The target was mannose-1-phosphate guanylyltransferase, and the sequence used may represent just one of its domains. The site combined strands, which offered hydrophobic side chains among charged ones, with loops rich in acidic and polar residues. No binding was measured: every structure and outcome here came from computational prediction.

Target sequence: MNSTTTKRPWGSFTRFTDNENSTVKLLNINKGEQLSLQYHMKRSEFWRVISGNPEIIIDEQKYDAKEGDEFNVSAESKHRIGAPYDDVVILEISKGDFDENDIVRLEDKYNRV

Starting antibody Fv: VH: EVQLQESGPSLVKPSQTLSLTCSVTGDSAALGGQSWIRKFPGNKLEYMGYIKLDGETKYHPSLKSRISITRDTSKNQHYLQLSSVTTEDTATYYCANLYLGYWGEGTLVTVSA VL: DIVLTQSPATLSVTPGDSVSLSCRASQSVSSFLHWYQQKSHESPRLLIKYATTRASGIPSRFSGSGSGTDFTLSINSVETEDFGMYFCQQDLSFPITFGGGTKLEIK

A model of the two together, with the target as the first chain:
Amino acid sequence: MNSTTTKRPWGSFTRFTDNENSTVKLLNINKGEQLSLQYHMKRSEFWRVISGNPEIIIDEQKYDAKEGDEFNVSAESKHRIGAPYDDVVILEISKGDFDENDIVRLEDKYNRV
Amino acid sequence: EVQLQESGPSLVKPSQTLSLTCSVTGDSAALGGQSWIRKFPGNKLEYMGYIKLDGETKYHPSLKSRISITRDTSKNQHYLQLSSVTTEDTATYYCANLYLGYWGEGTLVTVSA
Amino acid sequence: DIVLTQSPATLSVTPGDSVSLSCRASQSVSSFLHWYQQKSHESPRLLIKYATTRASGIPSRFSGSGSGTDFTLSINSVETEDFGMYFCQQDLSFPITFGGGTKLEIK
């Protein structure tokens, strides 16, 4: 997901989407918990760390992230967000037609289908 | 129900380019991230690189100057090219989907004058 | 690169024995450690994914344990079809790397 920043006399604004189908979520992850390791065939995602210190996996790279860090997750990239140290809040923006069934779970600590 | 099959010449001369094809059949989920791995005499496995459906590639640093992985999604094929081969490139070559654990049968390539 | 060191290099056993194979990583791979079996003239077969999860169709006599740097593949009551090579593999950090393997052979 590419964003653009536009300057104005009063400051600036950054646009993440422009009149397109998108889904925006806040992910609240309790300390000690993590999402499943998964990928999507058809959508990409943008993440911004709103609070906390998540452990983030994208493909074969681990990130120890902090408030304000941003990530782009392409289609077919395996990814996971965990909260090993504190409660974590993530802003997630995904573009296109959101399909909750477009998930391939590679590993799930909670044994969900 | 997913099958991967390597094909290409079994004998290549030093300094030439090794070219292999991986053909994928079965479940469309196996058409995602495709990797090449080789096994040297003595059972040493070396990860070579991958290609995603969007064409993104990532290569082992030791091979980066000699390797190219490409694909043709209309044929469900991806291709390995390794240039400037030496006898040290003699190995069994596999294509694989490592996310899902599917491997081809492997093909032995001997580099010899 | 993350080096995976497998031990022992060769393990000779009688069918019915229970065995443990070790894989040690040069730095933490968290739970991103997978186990493969490769029999003579065959391709690798995924046994255990993410340290502890048995892959689909894998018999319950195979189990995995460990996290971080030290991992174990256990085979309870080895069967004759289990003889062959066993490899660990990590995918937490690029490049993806494999261990040197353990040969499980009949005594």
């Amino acid at each position: 997901m590419n964003s653009t920043t536009t300057k104005r006399p009063w400051g600036s604004f950054t646009r993440f989407t422009d009149n397109e189908n998108s889904t925006v979520k806040l992910l609240n992850i309790n300390k000690g918990e993590q999402l499943s390791l998964q990928y999507h065939m058809k959508r990409s995602e943008f993440w911004r760390v709103i609070s906390g210190n998540p452990e983030i996996i994208i493909d074969e790279q681990k990130y120890d992230a902090k408030e304000g860090d941003e990530f782009n997750v392409s289609a077919e990239s395996k990814h996971r967000i965990g909260a090993p140290y504190d409660d974590v809040v993530i802003l997630e923006i995904s573009k296109g037609d959101f399909d909750e069934n477009d998930i391939v779970r590679l590993e799930d600590k909670y044994n969900r289908v | 129900e997913v099958q991967l099959q390597e094909s290409g010449p079994s004998l290549v001369k030093p300094s030439q380019t090794l070219s292999l094809t991986c053909s994928v059949t079965g479940d469309s989920a196996a058409l995602g991230g495709q990797s090449w791995i080789r096994k040297f005499p003595g059972n040493k496995l070396e990860y070579m690189g991958y290609i995603k459906l969007d064409g993104e590639t990532k290569y082992h640093p030791s091979l980066k100057s000699r390797i190219s992985i490409t694909r043709d999604t209309s044929k469900n094929q991806h291709y390995l090219q390794l240039s400037s081969v030496t006898t040290e490139d003699t190995a069994t070559y596999y294509c694989a989907n490592l996310y899902l654990g599917y491997w081809g049968e492997g093909t032995l390539v001997t580099v010899s004058a | 690169d993350i080096v995976l060191t497998q031990s022992p290099a060769t393990l000779s056993v009688t069918p019915g024995d229970s065995v443990s194979l070790s894989c040690r990583a040069s730095q933490s791979v968290s739970s991103f450690l997978h186990w493969y079996q490769q029999k003579s003239h065959e391709s690798p077969r995924l046994l255990i994914k993410y340290a502890t999860t048995r892959a689909s169709g894998i018999p319950s006599r195979f189990s995995g344990s460990g996290s971080g740097t030290d991992f174990t593949l256990s085979i309870n009551s080895v069967e004759t079809e289990d003889f062959g090579m066993y490899f660990c593999q990590q995918d937490l950090s690029f490049p993806i790397t494999f261990g040197g393997g353990t040969k499980l052979e009949i005594k």

Numbering runs sequentially along each chain rather than following an antibody scheme. Binder residues are marked VH or VL, and all others belong to the target. Each round modified the current lead, initially the starting Fv.

The first round tried VL Phe32Val + VL Tyr50Arg. The phenylalanine had rested against target Leu37, Ile57 and Arg80, and the tyrosine against Leu37, Leu106 and Glu107. The pair pushed predicted binding sharply downward, leaving no reliable pose. Two rings probably covered this largely hydrophobic patch better than a short branch and a charge could, though neither swap was tested alone.

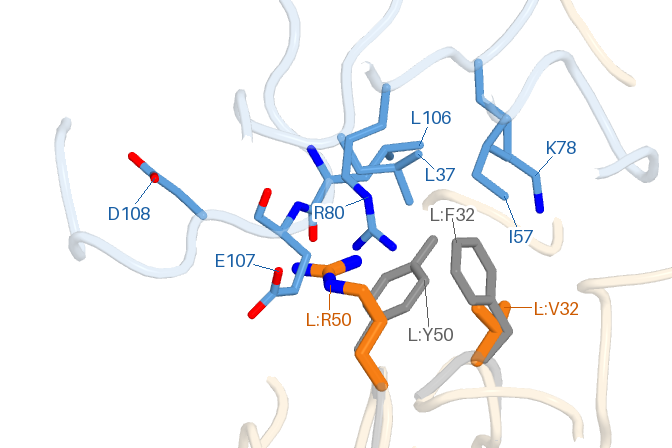
VL Phe32Val + VL Tyr50Arg, laid onto the earlier pose near target Leu37, Ile57, Arg80, Leu106 and Glu107, with old side chains gray, new ones orange and target residues blue. Dashes in these pictures mark polar contacts in a single prediction; the description keeps to bonds found in a majority of the models.

Next came VL Asp91Trp in CDR-L3, where the aspartate had held target Lys78 through a salt bridge and a backbone hydrogen bond. With this swap, binding was expected to be far poorer, and the Fv could not be placed with confidence. Tryptophan presumably cost the charge pairing while crowding a polar spot.

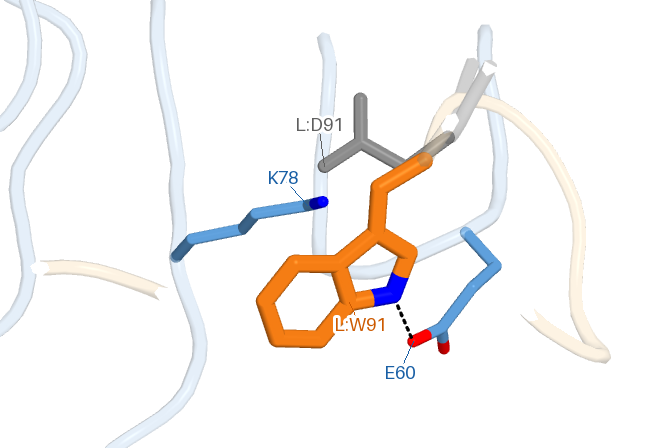
VL Asp91Trp beside target Glu60 and Lys78.

VH Glu56Arg + VL Phe94Tyr followed. The glutamate had only grazed target Ser74, whereas the phenylalanine lay against Glu60 and shared a backbone-to-backbone hydrogen bond with it. Versus the current lead, the variant was predicted to bind much worse. No dependable pose emerged, and the old contacts did not explain so large a loss.

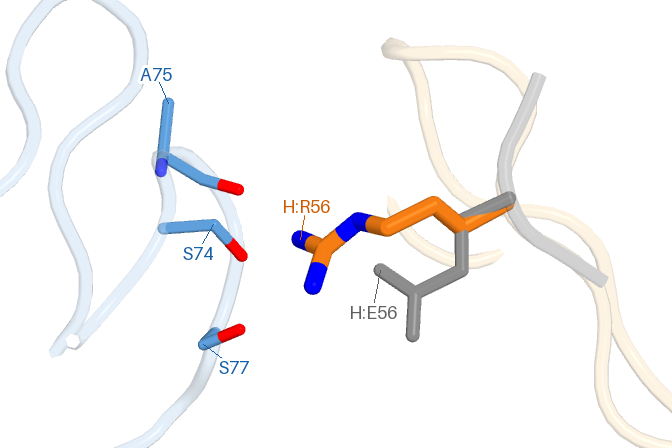
VH Glu56Arg, laid onto the earlier pose near target Ser74, Ala75 and Ser77.

In VH Tyr50Thr + VL Ser93Asp, both original residues sat at the margin, the tyrosine brushing target Asp59 and Glu60 and the serine brushing Glu60. The swaps made modelled binding essentially no different, and the lead stayed. The threonine had no lasting contact, the aspartate skimmed Glu60 and Gln61, and VH Lys58 gained a salt bridge to Glu60. Either these positions mattered little or small effects cancelled.

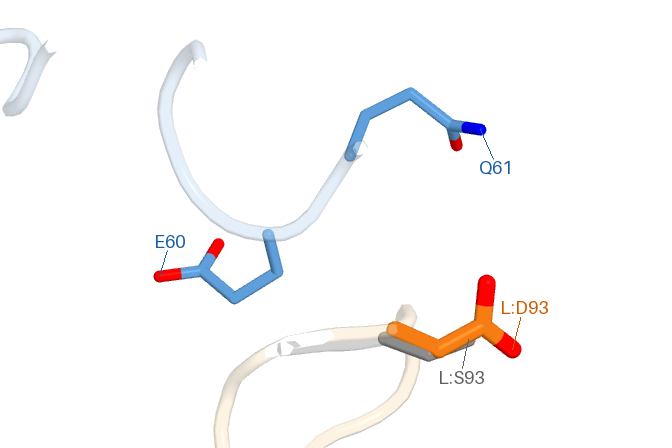
VL Ser93Asp beside target Glu60 and Gln61.

VL Leu92Phe replaced a leucine that leaned on target Lys62. The predicted effect was much weaker binding, with no convincing pose. A rigid ring may have fitted poorly where the leucine had been, although no specific clash could be identified.

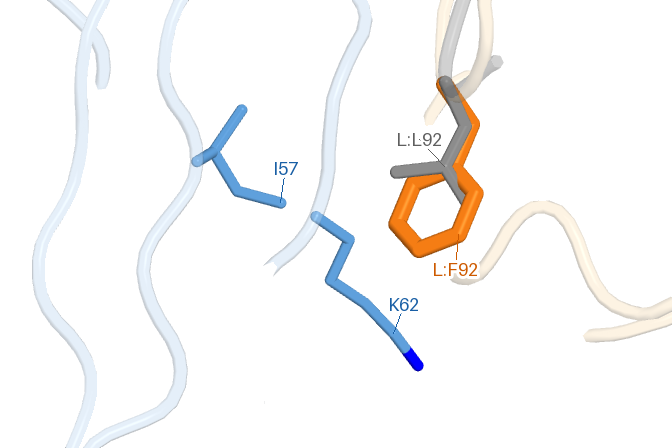
VL Leu92Phe, laid onto the earlier pose near target Ile57 and Lys62.

Then came VH Gly33Arg + VH Tyr99Leu. The CDR-H1 glycine had made a backbone hydrogen bond to target Glu76. The CDR-H3 tyrosine had packed against Tyr39, Lys78 and Leu106, and hydrogen-bonded to Asp59 and the backbones of Glu76 and Lys78. The pair seemed to enhance modelled affinity, and it became the current lead.

The arginine kept the backbone bond and added salt bridges to Asp59 and Glu60, while the leucine still covered Tyr39 and Leu106. VH Lys52 gained a hydrogen bond to Ser74, although VL Asp91 now lay close to the like charge of Glu60. Plausibly the arginine satisfied the acidic loop and the smaller leucine left it room, but their contributions could not be separated.

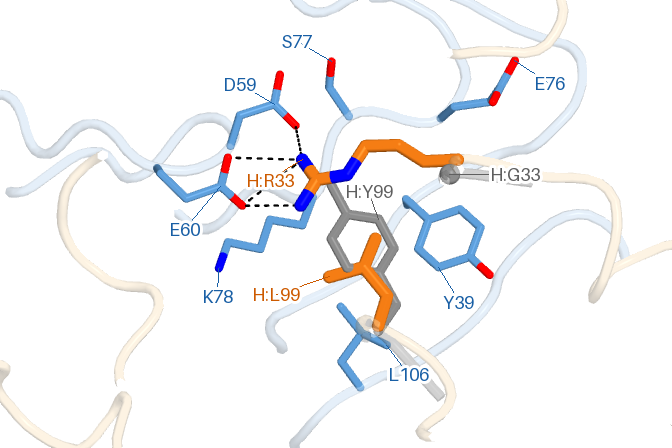
VH Gly33Arg + VH Tyr99Leu among target Tyr39, Asp59, Glu60, Glu76, Lys78 and Leu106.

VH Lys52Arg + VL Asp91Ser altered two charged contacts. The lysine had paired with target Asp59, hydrogen-bonded to Ser74 and Ser77, and packed against Glu76; the aspartate had paired with Lys78. Together the swaps pushed predicted binding downward. The arginine kept most of the lysine's contacts, trading Ser74 for the Ala75 backbone, and VH Asp54 gained a backbone bond to Glu76. The serine still hydrogen-bonded to Lys78, but the lost salt bridge may have outweighed any relief from repulsion by Glu60.

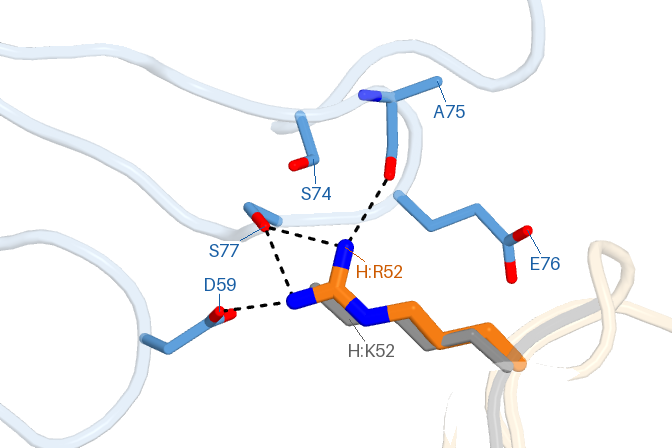
VH Lys52Arg with target Asp59, Ser74, Ala75, Glu76 and Ser77.

The next round combined VH Leu100Thr + VL Leu92Trp. Both leucines made only glancing contacts in this lead, the first with target Tyr39 and Val104, the second with Ile57 and Glu60 through Lys62. With these swaps, binding was expected to be poorer. The tryptophan packed against Ile57 and Lys62 and made a backbone hydrogen bond to Lys62, but the threonine lost steady contact. VH Leu99 also came off Leu106, VL Thr53 lost its bond to Glu107, and VL Phe94 stopped packing against Glu60. The local gain apparently came at the expense of the wider fit.

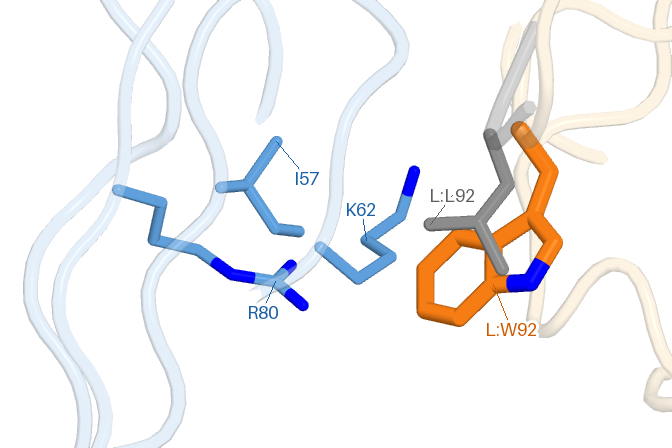
VL Leu92Trp beside target Ile57, Lys62 and Arg80.

VH Ala29Ile enlarged a residue that just reached target Tyr39. Against the current lead it was predicted to bind about equally well, and it was not kept. The isoleucine packed against Val104, but that extra hydrophobic contact seemed to add little.

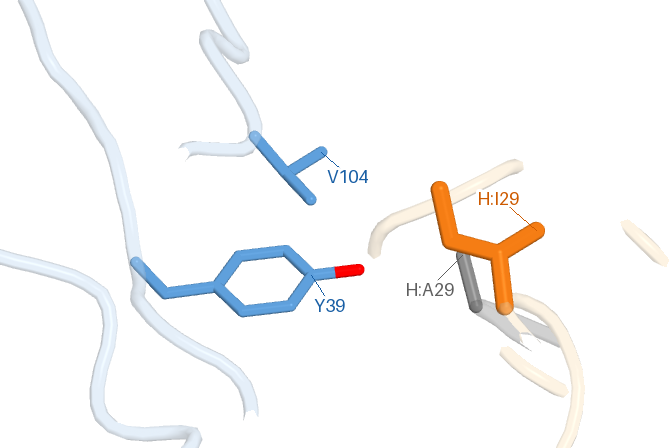
VH Ala29Ile near target Tyr39 and Val104.

VH Leu100Gln + VL Ile96Ala changed the leucine bordering target Tyr39 and Val104 and an isoleucine that rested on Glu60. This made computed binding weaker. The glutamine found a hydrogen bond to Tyr39, while the alanine had no persistent contact. One new polar bond probably could not repay the loss of nonpolar surface.

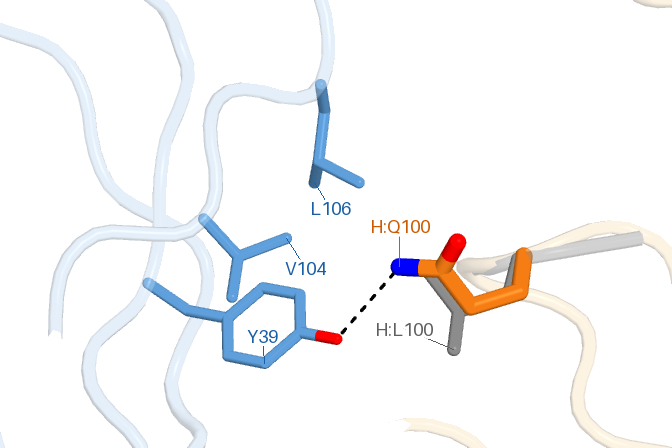
VH Leu100Gln near target Tyr39, Val104 and Leu106.

VL Leu92Ile revisited the leucine lying loosely along target Ile57 and Glu60 through Lys62. Predicted binding became neither stronger nor weaker, so the lead was unchanged. The isoleucine packed against Lys62, suggesting that a similarly sized aliphatic group served equally well.

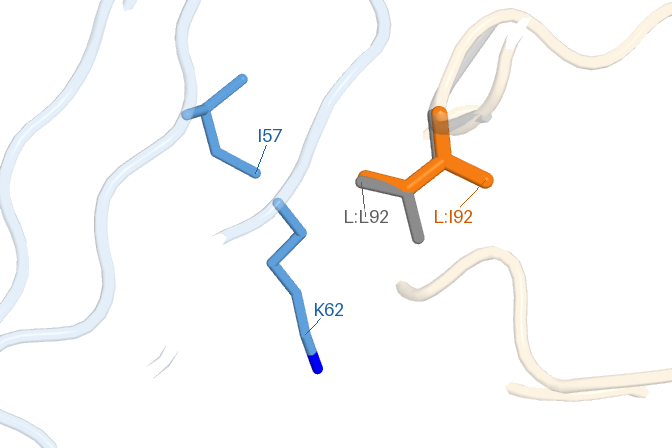
VL Leu92Ile beside target Ile57 and Lys62.

VH Gln34Pro changed a CDR-H1 residue with no regular target contact. It seemed to raise predicted affinity and was carried into the lead. The proline itself only grazed Glu76, but VH Ala29 gained a backbone hydrogen bond to Tyr39, VH Lys52 packed against Ser77, and VH Leu53 against Ala75. Because proline restricts the backbone, it may have settled the loop beside VH Arg33 and helped nearby residues seat.

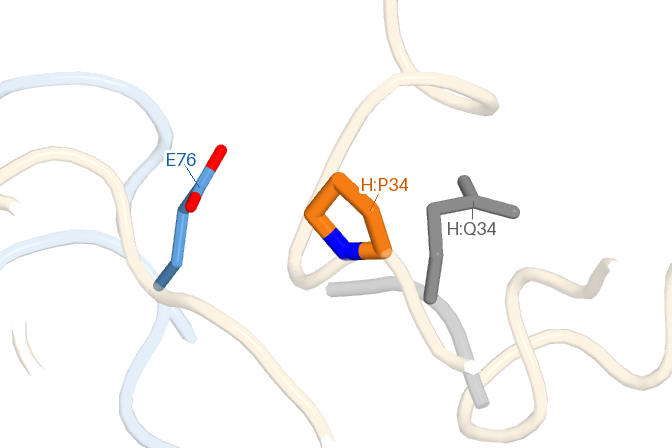
VH Gln34Pro near target Glu76.

VL Leu92Ile + VL Phe94Arg paired the change at the loosely engaged leucine with replacement of the ring lying on target Glu60. The combination pushed modelled binding downward, even though contacts multiplied. The isoleucine packed against Ile57. The arginine kept the backbone bond and packing at Glu60, added a salt bridge to it, and packed against and hydrogen-bonded to Gln61. VH Tyr50 also engaged Glu60, and the like-charge contact of VL Asp91 disappeared. Since the isoleucine alone had been neutral in the preceding lead, the arginine was the likelier cause, though the contacts did not show why.

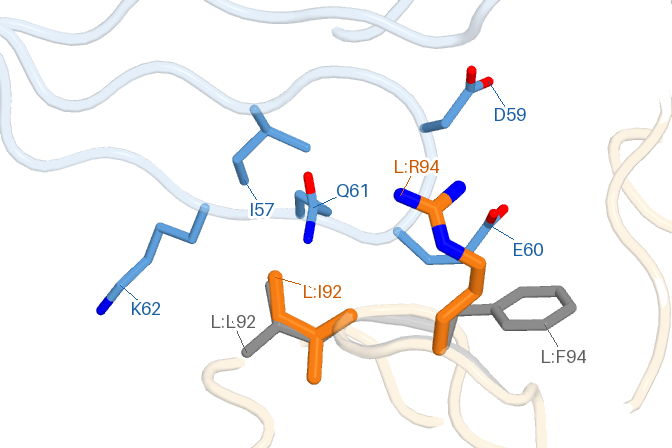
VL Leu92Ile + VL Phe94Arg with target Ile57, Glu60, Gln61 and Lys62.

VL Asp91Lys reversed the charge of the residue that paired with target Lys78 and sat near Glu60. With this swap, binding was expected to be far poorer, and no trustworthy pose remained. Any attraction to Glu60 presumably failed to compensate for turning the Lys78 salt bridge into a repulsion.

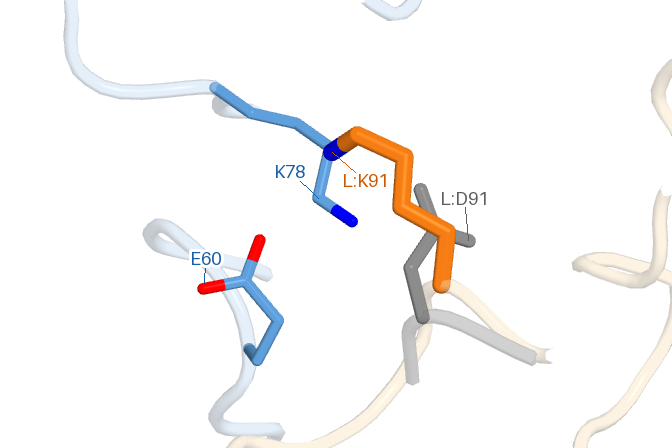
VL Asp91Lys, laid onto the earlier pose near target Glu60 and Lys78.

VL Lys49Ile + VL Asp91Tyr changed a framework lysine that brushed target Leu106 and Glu107, along with the same partner of Lys78. Relative to the current lead, the variant was predicted to bind far worse and had no well-defined pose. The framework swap was not isolated, but every variant lacking VL Asp91 had lost ground, which pointed to the missing salt bridge.

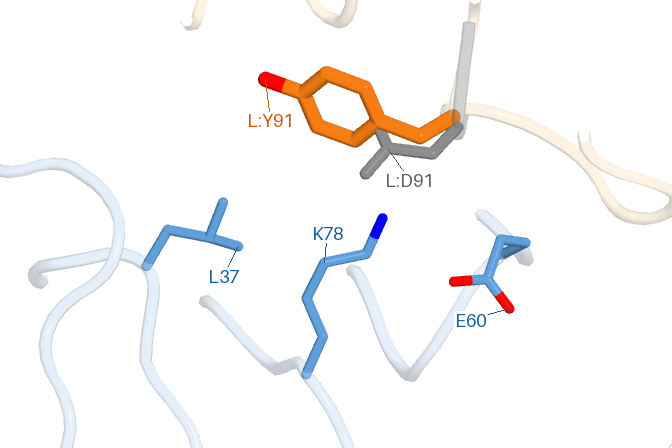
VL Asp91Tyr, laid onto the earlier pose near target Leu37, Glu60 and Lys78.

The best design overall therefore carried VH Gly33Arg + VH Gln34Pro + VH Tyr99Leu. It had a confidently modelled interface and was predicted to bind far better than the starting Fv.

Final design: VH: EVQLQESGPSLVKPSQTLSLTCSVTGDSAALGRPSWIRKFPGNKLEYMGYIKLDGETKYHPSLKSRISITRDTSKNQHYLQLSSVTTEDTATYYCANLLLGYWGEGTLVTVSA VL: DIVLTQSPATLSVTPGDSVSLSCRASQSVSSFLHWYQQKSHESPRLLIKYATTRASGIPSRFSGSGSGTDFTLSINSVETEDFGMYFCQQDLSFPITFGGGTKLEIK

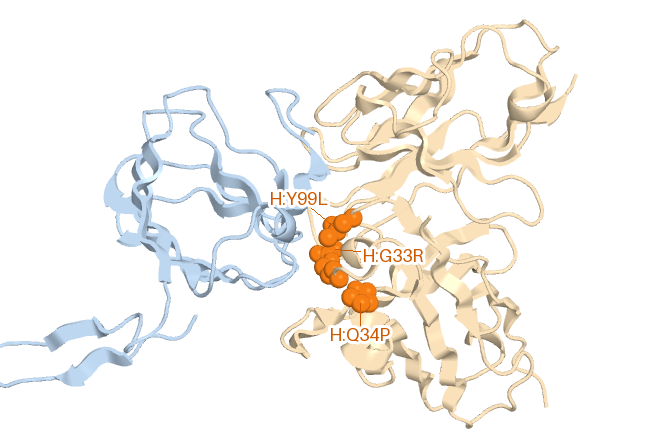
The whole final complex, with the target pale blue, the binder pale orange and side chains that differ from the start as orange spheres.

The predictions favored a binder that matched the site's charges and covered its hydrophobic strands. Target Asp59 and Glu60 were met by the positive charges of VH Arg33 and, for Asp59, VH Lys52, with VH Pro34 probably steadying CDR-H1. Glu76 paired with framework VH Arg71 and was covered by VH Leu53. Lys78 called for the short acid at VL Asp91, despite nearby Glu60. On the strands, the favored arrangement put the rings of VL Phe32 and VL Tyr50 over Leu37 and its neighbors, and VH Leu99 and VH Leu100 against Tyr39, Leu106 and Val104.

The predictions argued against replacing VL Asp91 or putting an aromatic ring at VL 92, where leucine or isoleucine sufficed. With less certainty, because the swaps came in pairs, they also disfavored replacing VL Phe32, VL Tyr50 or VL Phe94, trimming VL Ile96, or making VH 100 polar. Extra contacts alone were a poor guide, since several variants gained them with no improvement in predicted binding.